The target was the AbiEi antitoxin C-terminal domain-containing protein from Microbacterium.

Target sequence: MTRDDRGMAPHAFPGSSPLAVAELSAMRLDGELRPATRDAFAPVAMPLNEMVRAQSAAGWLPPGHAAVFTSAAWIHGAVPREPLTHFAQLQEGAPKKRLWRAGVTIRSWPVPAADLVTLGGVSVTSPERTFYDLARVYVGAPDDELARALAWFLARDTLRERILAWLRQPGRRLRYTRTVARLVQDEVTRYTS

Starting minibinder sequence: SVAAMTKAERKALLREHMKDPEGKQMYRIAMFLAGDEGGDSDDDNAPVYIALLSSWLAVVARR

Here is the predicted structure of the unmutated complex.
């Protein structure tokens, strides 16, 4: 009986082409810079750094939980230094258990599966949900570290547009989507004026 | 005492400490645990968090 090791696989999980990704993985793209064509490897170079940070989260992340908030922001690359303490939140569908981990703040309210991605075998909030979680706290008490993290997300045109679309999806039960959307619109206005 | 405070009172108090890196972290924890999905309040009243906040405020008071 062979063990299922899918959760231990590198982030170099193939996109849609197994052969192309297998070749990239065999070249050990983890932790290496890719000077070749920007078009072919720009997303892979970003995910490799992201994948390493995500894999490290297996050391502190409880079962059935996702990395969230500033921990997720660090994993995505929006925050340059690993947070002093980490944040975890229950995944939708995982059993609610009383858990305690030193250096980890654990929230029991489940994150919808639609707001999660799997990186390096661990669950992390999507870039859009991560941005929202940071922005919600930022608007209540602005600070420079959160401002820099938010700016990192917004500096990427495609990600900024995805964030705006995410904020406007109907049926969300999140209280601050309009306030956060206004924040994003204000940043765009400041940039274009 | 911290346990006697409302959630709004705790947040307002923590806003007064945003220049202190530890106060900033306590505010971030408070806002994270409070969430915004409507009715998820168990985590921000958890005994562990209340004890952490009480201990930290005692440290601040000695400064």
């Amino acid at each position: 009986m062979t063990r299922d090791d899918r959760g231990m696989a590198p982030h170099a999980f193939p996109g849609s082409s197994p052969l192309a990704v297998a070749e990239l993985s065999a070249m050990r793209l983890d932790g290496e810079l890719r000077p070749a064509t920007r078009d072919a490897f720009a997303p892979v170079a970003m995910p490799l750094n992201e994948m390493v940070r995500a894999q490290s989260a297996a050391g502190w992340l409880p079962p059935g939980h996702a990395a969230v908030f500033t921990s997720a922001a660090w994993i995505h690359g929006a925050v340059p230094r690993e947070p002093l303490t980490h944040f975890a939140q229950l995944q939708e569908g995982a059993p609610k258990k009383r858990l305690w981990r030193a250096g980890v703040t654990i929230r029991s309210w489940p994150v919808p599966a639609a707001d999660l991605v799997t990186l390096g075998g661990v669950s992390v909030t999507s870039p859009e949900r991560t941005f929202y979680d940071l922005a919600r706290v930022y608007v209540g008490a602005p600070d420079d570290e959160l401002a820099r993290a938010l700016a990192w997300f917004l500096a990427r045109d495609t990600l900024r547009e995805r964030i705006l679309a995410w904020l406007r999806q109907p049926g969300r039960r999140l209280r601050y989507t309009r306030t956060v959307a206004r924040l994003v619109q204000d940043e765009v206005t400041r940039y274009t004026s | 005492s911290v346990a006697a405070m409302t959630k709004a009172e705790r947040k307002a108090l923590l806003r007064e400490h945003m220049k202190d890196p530890e106060g900033k972290q306590m505010y971030r924890i408070a806002m994270f645990l409070a969430g915004d999905e409507g009715g998820d309040s168990d985590d921000d009243n958890a005994p562990v968090y209340i004890a952490l906040l009480s201990s930290w405020l005692a440290v601040v008071a000695r400064r």

All structures and outcomes below are computational predictions, and none was confirmed by experiment.

In round 1, the binder bearing L33Q and S54E was predicted to outperform the starting design. In binder helix 2, L33 had packed against target T105 and R107, whereas Q33 kept only T105. Position 54, in helix 3, made no stable target contact as either residue. Elsewhere, binder L14 and M18 gained contacts with target A141 and D143, and binder Y27 formed a hydrogen bond to the backbone of target V137, while binder R15 lost its bond to target G140. The gain may have reflected this resettling, but neither mutation was tested alone. Both were carried forward in the working design.

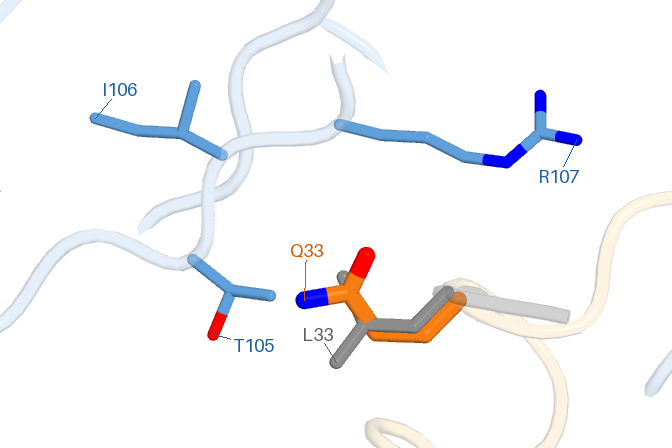
L33Q beside target T105, I106 and R107, with the old side chain in gray, the new one in orange and target residues in blue. The close-ups each come from a single predicted structure, whose polar contacts are dashed; the text follows the consensus of the predictions, so the two can differ.

In round 2, once F32H and E37K were made, the predicted interaction with the target was severely undermined. Binder F32, in helix 2, had rested against target V68, F69, F87, T105 and R107; the smaller, more polar histidine lost V68 and T105. In the following loop, E37 had formed salt bridges with target R107 and R129 and packed against W109 and L174, whereas K37 made only a backbone hydrogen bond to R175. Poorer nonpolar packing and a positive charge among arginines could each have contributed. The pair was discarded.

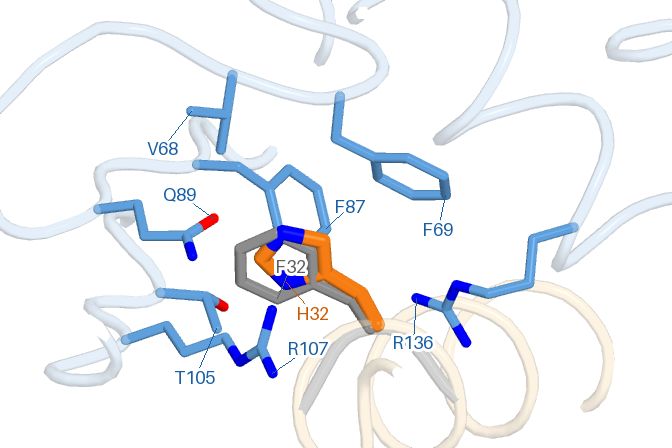
F32H with target V68, F69, F87, T105 and R107 among the surrounding residues.

In round 3, the computed affinity of the R28Y, A34V and A46V variant declined relative to the working design. Binder R28, in helix 2, had touched target F69 and formed salt bridges with D143 and E145. Tyrosine gave up those bridges but packed against F69, T70, V137 and L146 and hydrogen-bonded to D143. Binder residue 34 only grazed target R107 before and after, and residue 46 had no lasting contact. Binder F32 lost its packing on target F69, but the cost could not be assigned to any one mutation, and none was kept.

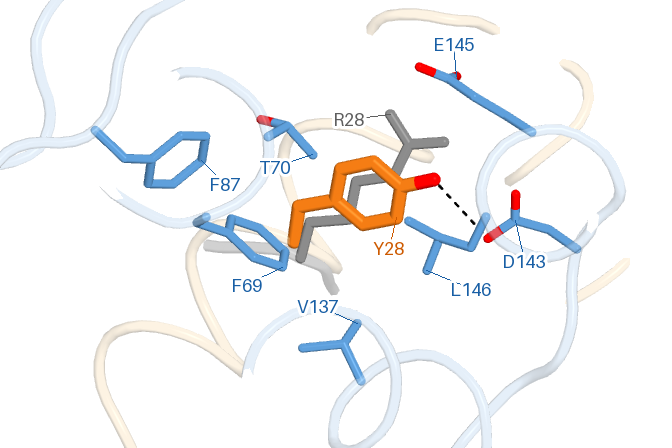
R28Y among target F69, T70, V137, D143, E145 and L146.

In round 4, the A34D and E37F form of the binder was predicted to grip the target far less tightly. D34, at the end of helix 2, gained a salt bridge to target R175 and a hydrogen bond to Y176. F37, however, exchanged the glutamate's salt bridges and packing for contact with target R173 alone, and binder D36 lost its hold on target Y132. The new polar contacts apparently did not make up for the disturbed loop, and both mutations were dropped.

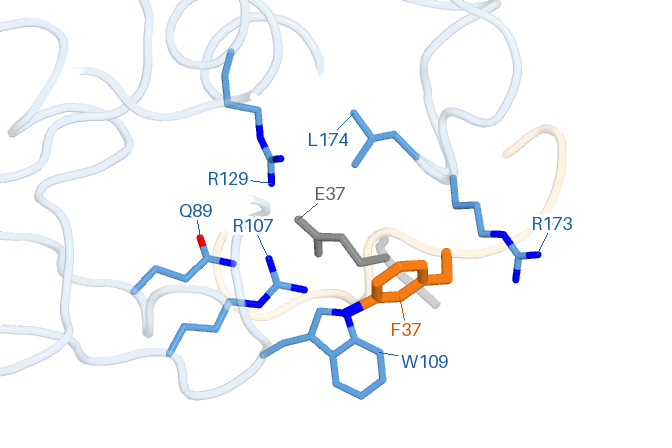
E37F near target R107, W109, R129, R173 and L174.

In round 5, L14V, R28K and F32A together appeared to leave predicted affinity much lower. No reliable bound structure emerged, so new contacts could not be assessed. Each mutation shortened a side chain that had touched the target: binder L14 at A141, R28 at F69 and the acidic pair D143 and E145, and F32 at the patch around F87. Removing the F32 ring was a plausible cause, though it was not isolated. The working design stayed as it was.

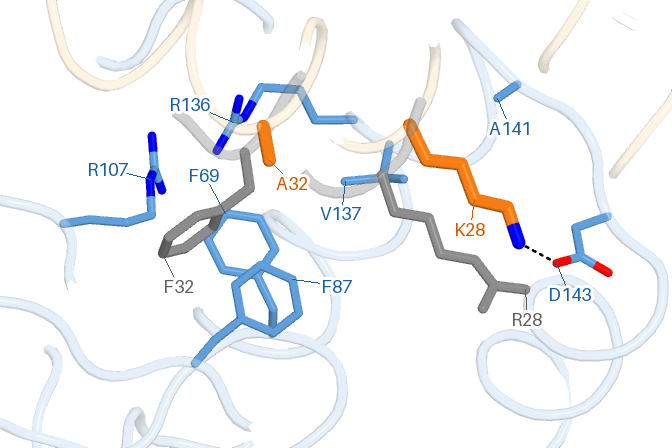
F32A and R28K with nearby target residues including F69, F87, R107 and D143.

In round 6, the binder with A34V alone was a weaker predicted hit than the working design. Alanine and valine both made only marginal contact with target R107, so the contacts did not explain the loss. A β-branched residue may have suited the end of helix 2 less well. Alanine was retained, and the result suggested that A34V could have accounted for some or all of the decline in round 3.

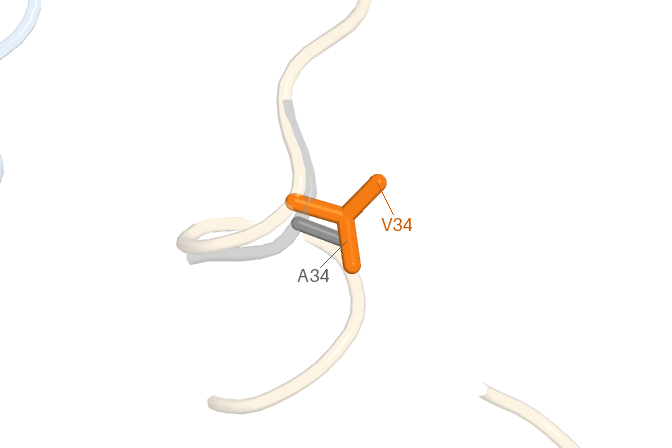
A34V, with no target residue close enough to be drawn.

In round 7, the binder bearing G35F and E37F was predicted to underperform the working design by a wide margin. Binder G35 had lain just within reach of target R107, R136 and R175, and E37 had paired with R107 and R129. The variant could not be placed on the target with confidence. Bulky rings may have crowded this arginine-lined region or denied the loop a conformation open to glycine. Neither was adopted.

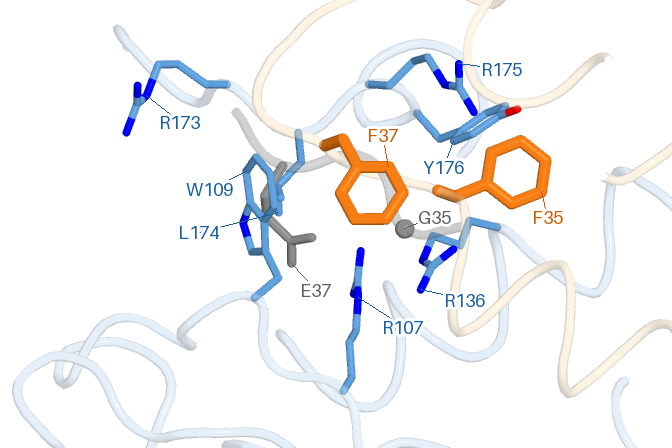
E37F and G35F near target R107, W109, R136, R175 and Y176.

In round 8, once D36W was made, the modelled interaction was greatly weakened. In the binder loop, D36 had hydrogen-bonded to target Y132 and packed against Y132, R136 and Y176. Tryptophan lost all of these and lay against target W109 instead. Because this was the only mutation, it suggested that the site favored a small, acidic hydrogen-bond acceptor over a large aromatic group. D36 was retained.

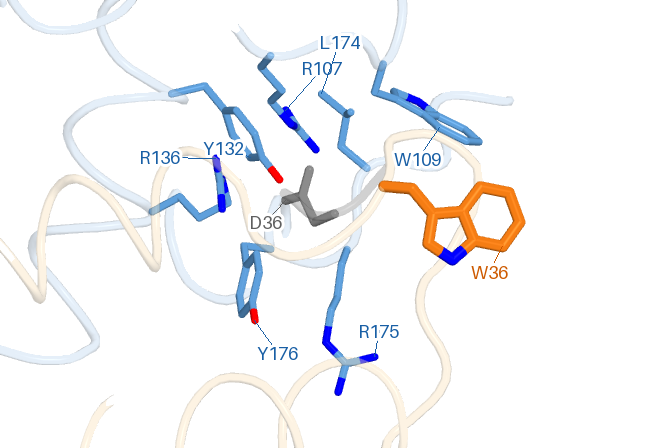
D36W with target W109, Y132, R136 and Y176.

In round 9, the in silico affinity of the G35P and E37G variant fell far below that of the working design. P35 only brushed target R107 and R175, and G37 lost the glutamate's salt bridges, remaining loosely near R173. Farther away, binder M18 lost contact with target D143, and binder R28 with target F69. Proline restricts the backbone and lacks an amide hydrogen, which may have misdirected the loop, but the mutations could not be separated. Both were set aside.

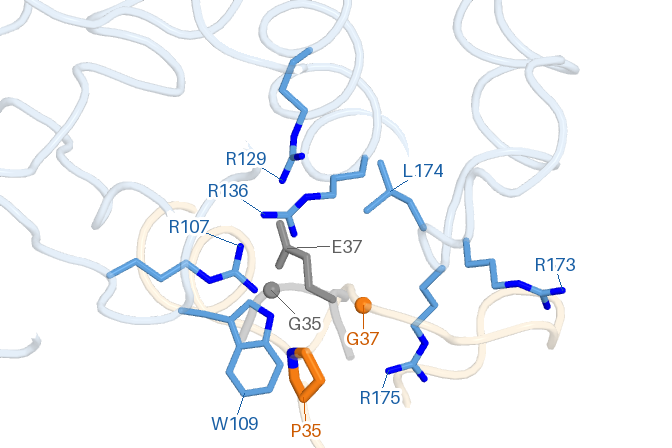
E37G and G35P near target R107, R129, R136, R173 and R175.

In round 10, the R28Y, I29E and E37G form was predicted to grip the target more tightly. As in round 3, Y28 replaced the arginine's salt bridges with broad packing on target F69, T70, V137 and L146 and a hydrogen bond to D143, while binder K24 took over the pairing with target E145. E29 kept the isoleucine's contact with target F87 and added packing and a hydrogen bond at T105. G37 surrendered the salt bridges to target R107 and R129, but the loop engaged through its backbone, with binder G35, G37 and G39 bonding to target R136, R175 and Y176, respectively. The E37 salt bridges were thus dispensable in this combination, and all three mutations entered the working design.

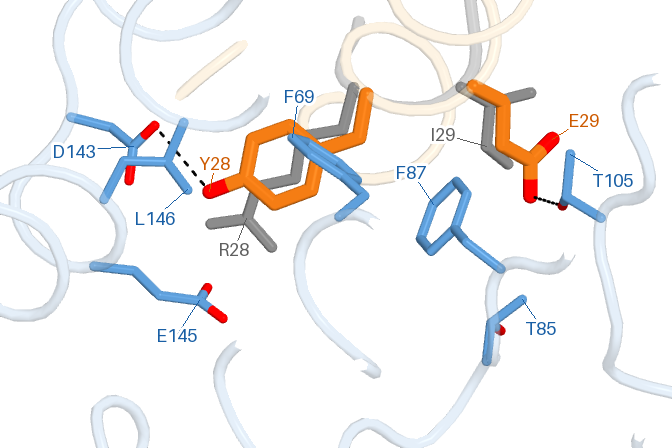
R28Y and I29E with target F69, F87, T105, D143, E145 and L146.

In round 11, the reversion Y28R seemed to leave predicted affinity lower. Arginine restored the salt bridges to target D143 and E145 but lost the packing on T70, V137 and L146, and binder K24 no longer paired with target E145. This single change showed that tyrosine was preferred in this background, probably because its ring covered nonpolar surface while its hydroxyl still reached D143. Y28 was kept.

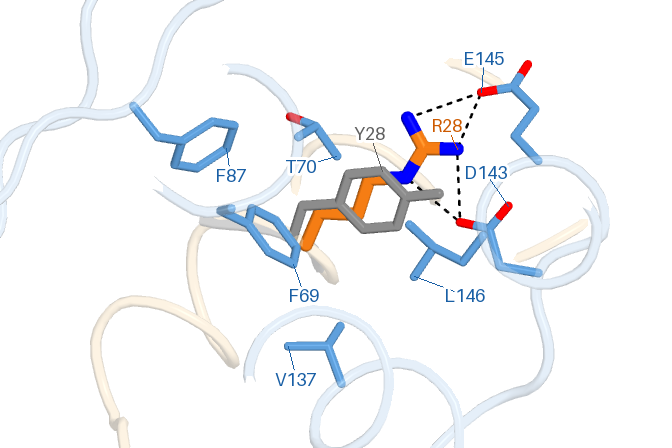
Y28R among target F69, T70, V137, D143, E145 and L146.

In round 12, the binder with K24N, E29L and Q33V was a far weaker predicted hit, and it yielded no dependable pose. All three positions lay in helix 2. Binder K24 had paired with target E145, E29 had hydrogen-bonded to T105, and Q33 by now bonded to the backbone of I106. Losing these polar side chains together may have left the helix poorly anchored, although their individual shares were unknown. The set was rejected.

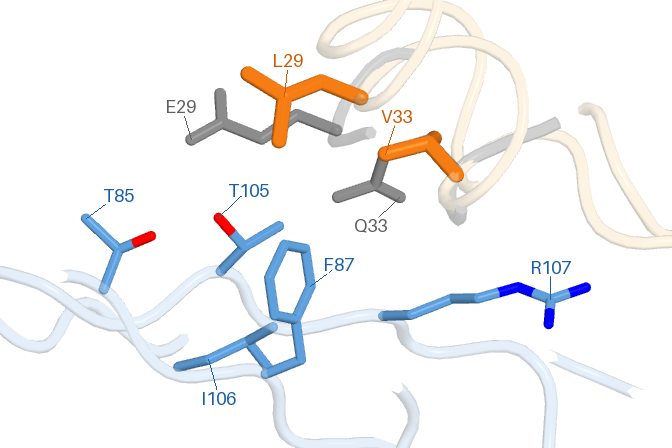
E29L and Q33V beside target T85, F87, T105, I106 and R107.

In round 13, the binder bearing Y27F fell far short of the working design in the prediction. In helix 2, Y27 had packed against target V137, G140 and A141 and hydrogen-bonded to the backbone of V137 and A141. Phenylalanine preserved the packing but made no hydrogen bonds. Since only the hydroxyl had been removed, its bonding to the target backbone was the likely source of the large difference. Y27 remained in place.

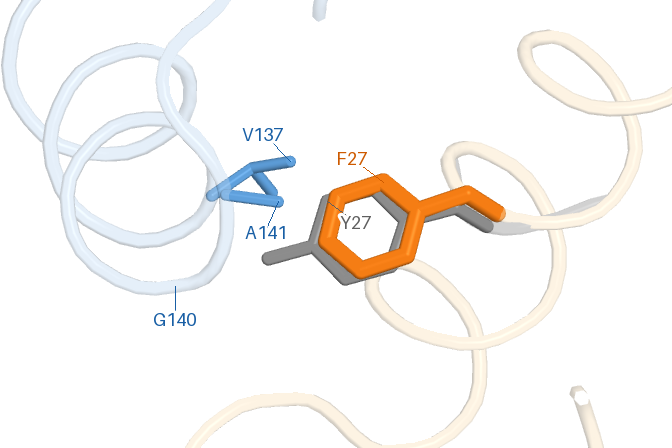
Y27F against target V137, G140 and A141.

In round 14, once K24N and Y28I were made, the computed interaction was badly undermined, and the binder's position became uncertain. Asparagine could not supply the positive charge with which binder K24 had met target E145. Isoleucine lacked both the broad ring of Y28 and the hydroxyl suited to target D143. Either loss could have loosened this part of helix 2, and neither mutation was carried forward.

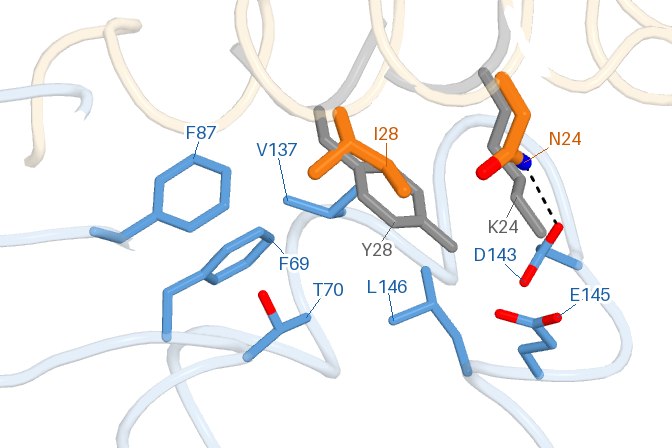
Y28I and K24N near target F69, T70, V137, D143, E145 and L146.

In round 15, the modelled affinity of the Q33D and D40Q variant declined sharply relative to the working design. D33 formed a salt bridge with target R107, but the Q33 hydrogen bond to the I106 backbone disappeared, as did the bonds from the backbone of binder residues 32 and 33 to R107. In the loop, D40 had packed on target Y176 and hydrogen-bonded to T179, whereas Q40 only touched R175. The new charge pair apparently could not replace these hydrogen bonds, and both mutations were discarded.

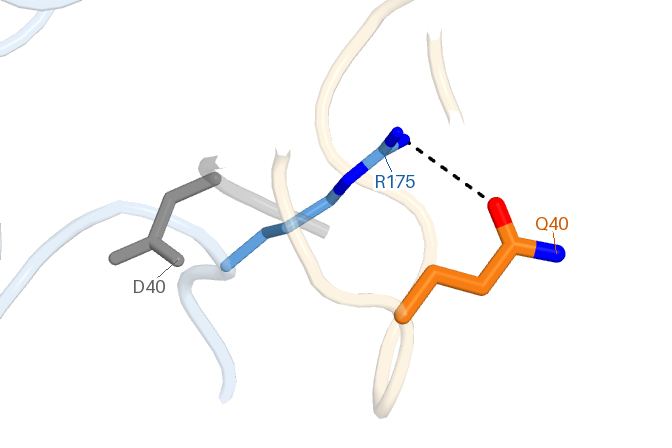
D40Q beside target R175, with the old binder laid onto the new pose.

In round 16, the H17L form was predicted to grip the target more tightly. Neither histidine nor leucine at this helix 1 position made persistent contact with the target, so the contacts offered no explanation. Leucine favors helices and may have steadied the binder's own fold. The mutation was kept.

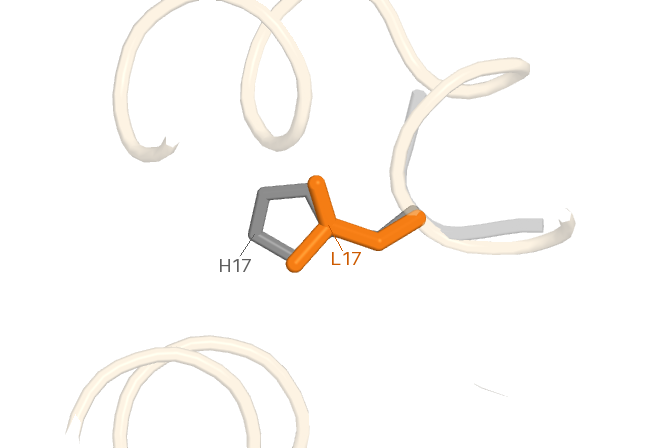
H17L, with no target residue near enough to be shown.

The resulting design was the best overall. It carried H17L, R28Y, I29E, L33Q, E37G and S54E, had a confidently modelled interface, and was predicted to be far better than the starting design.

Final sequence: SVAAMTKAERKALLRELMKDPEGKQMYYEAMFQAGDGGGDSDDDNAPVYIALLESWLAVVARR

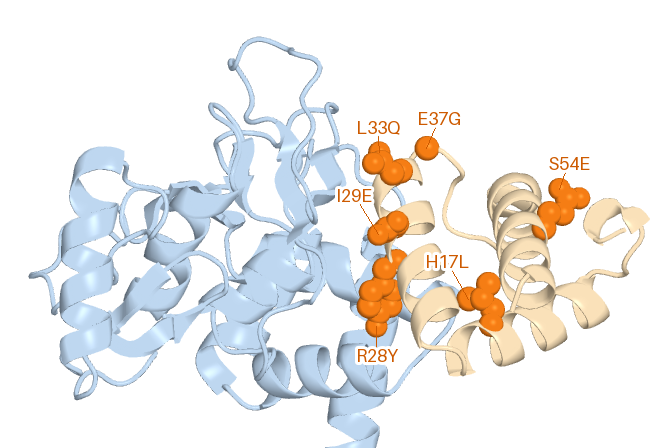
The final complex, with the target in pale blue, the binder in pale orange and side chains that differ from the start as orange spheres.

Overall, the predictions favored a binder whose second helix combined aromatic packing with well-placed hydrogen bonds. Single mutations supported tyrosine at binder position 27, bonding to the backbone of target V137 and A141, and tyrosine at 28, covering target F69, T70, V137 and L146 while bonding to D143. They also supported aspartate at 36, which met target Y132 and R136. Evidence from combined mutations was less direct, but was consistent with phenylalanine at 32 on the target's V68, F69 and F87 patch, lysine at 24 opposite E145, glutamine at 33 along the T105 to R107 strand, and aspartate at 40 near Y176 and T179. The best design also had glutamate at 29, leucine at 17 and a glycine-rich loop that bonded through its backbone.

The predictions disfavored removing the Y27 hydroxyl and placing valine at 34 or tryptophan at 36. Variants with a smaller residue at 32, phenylalanine or proline at 35, or phenylalanine at 37 also fared poorly, though always alongside other changes. Added salt bridges were no guarantee of higher predicted affinity when they came at the expense of packing or hydrogen bonds.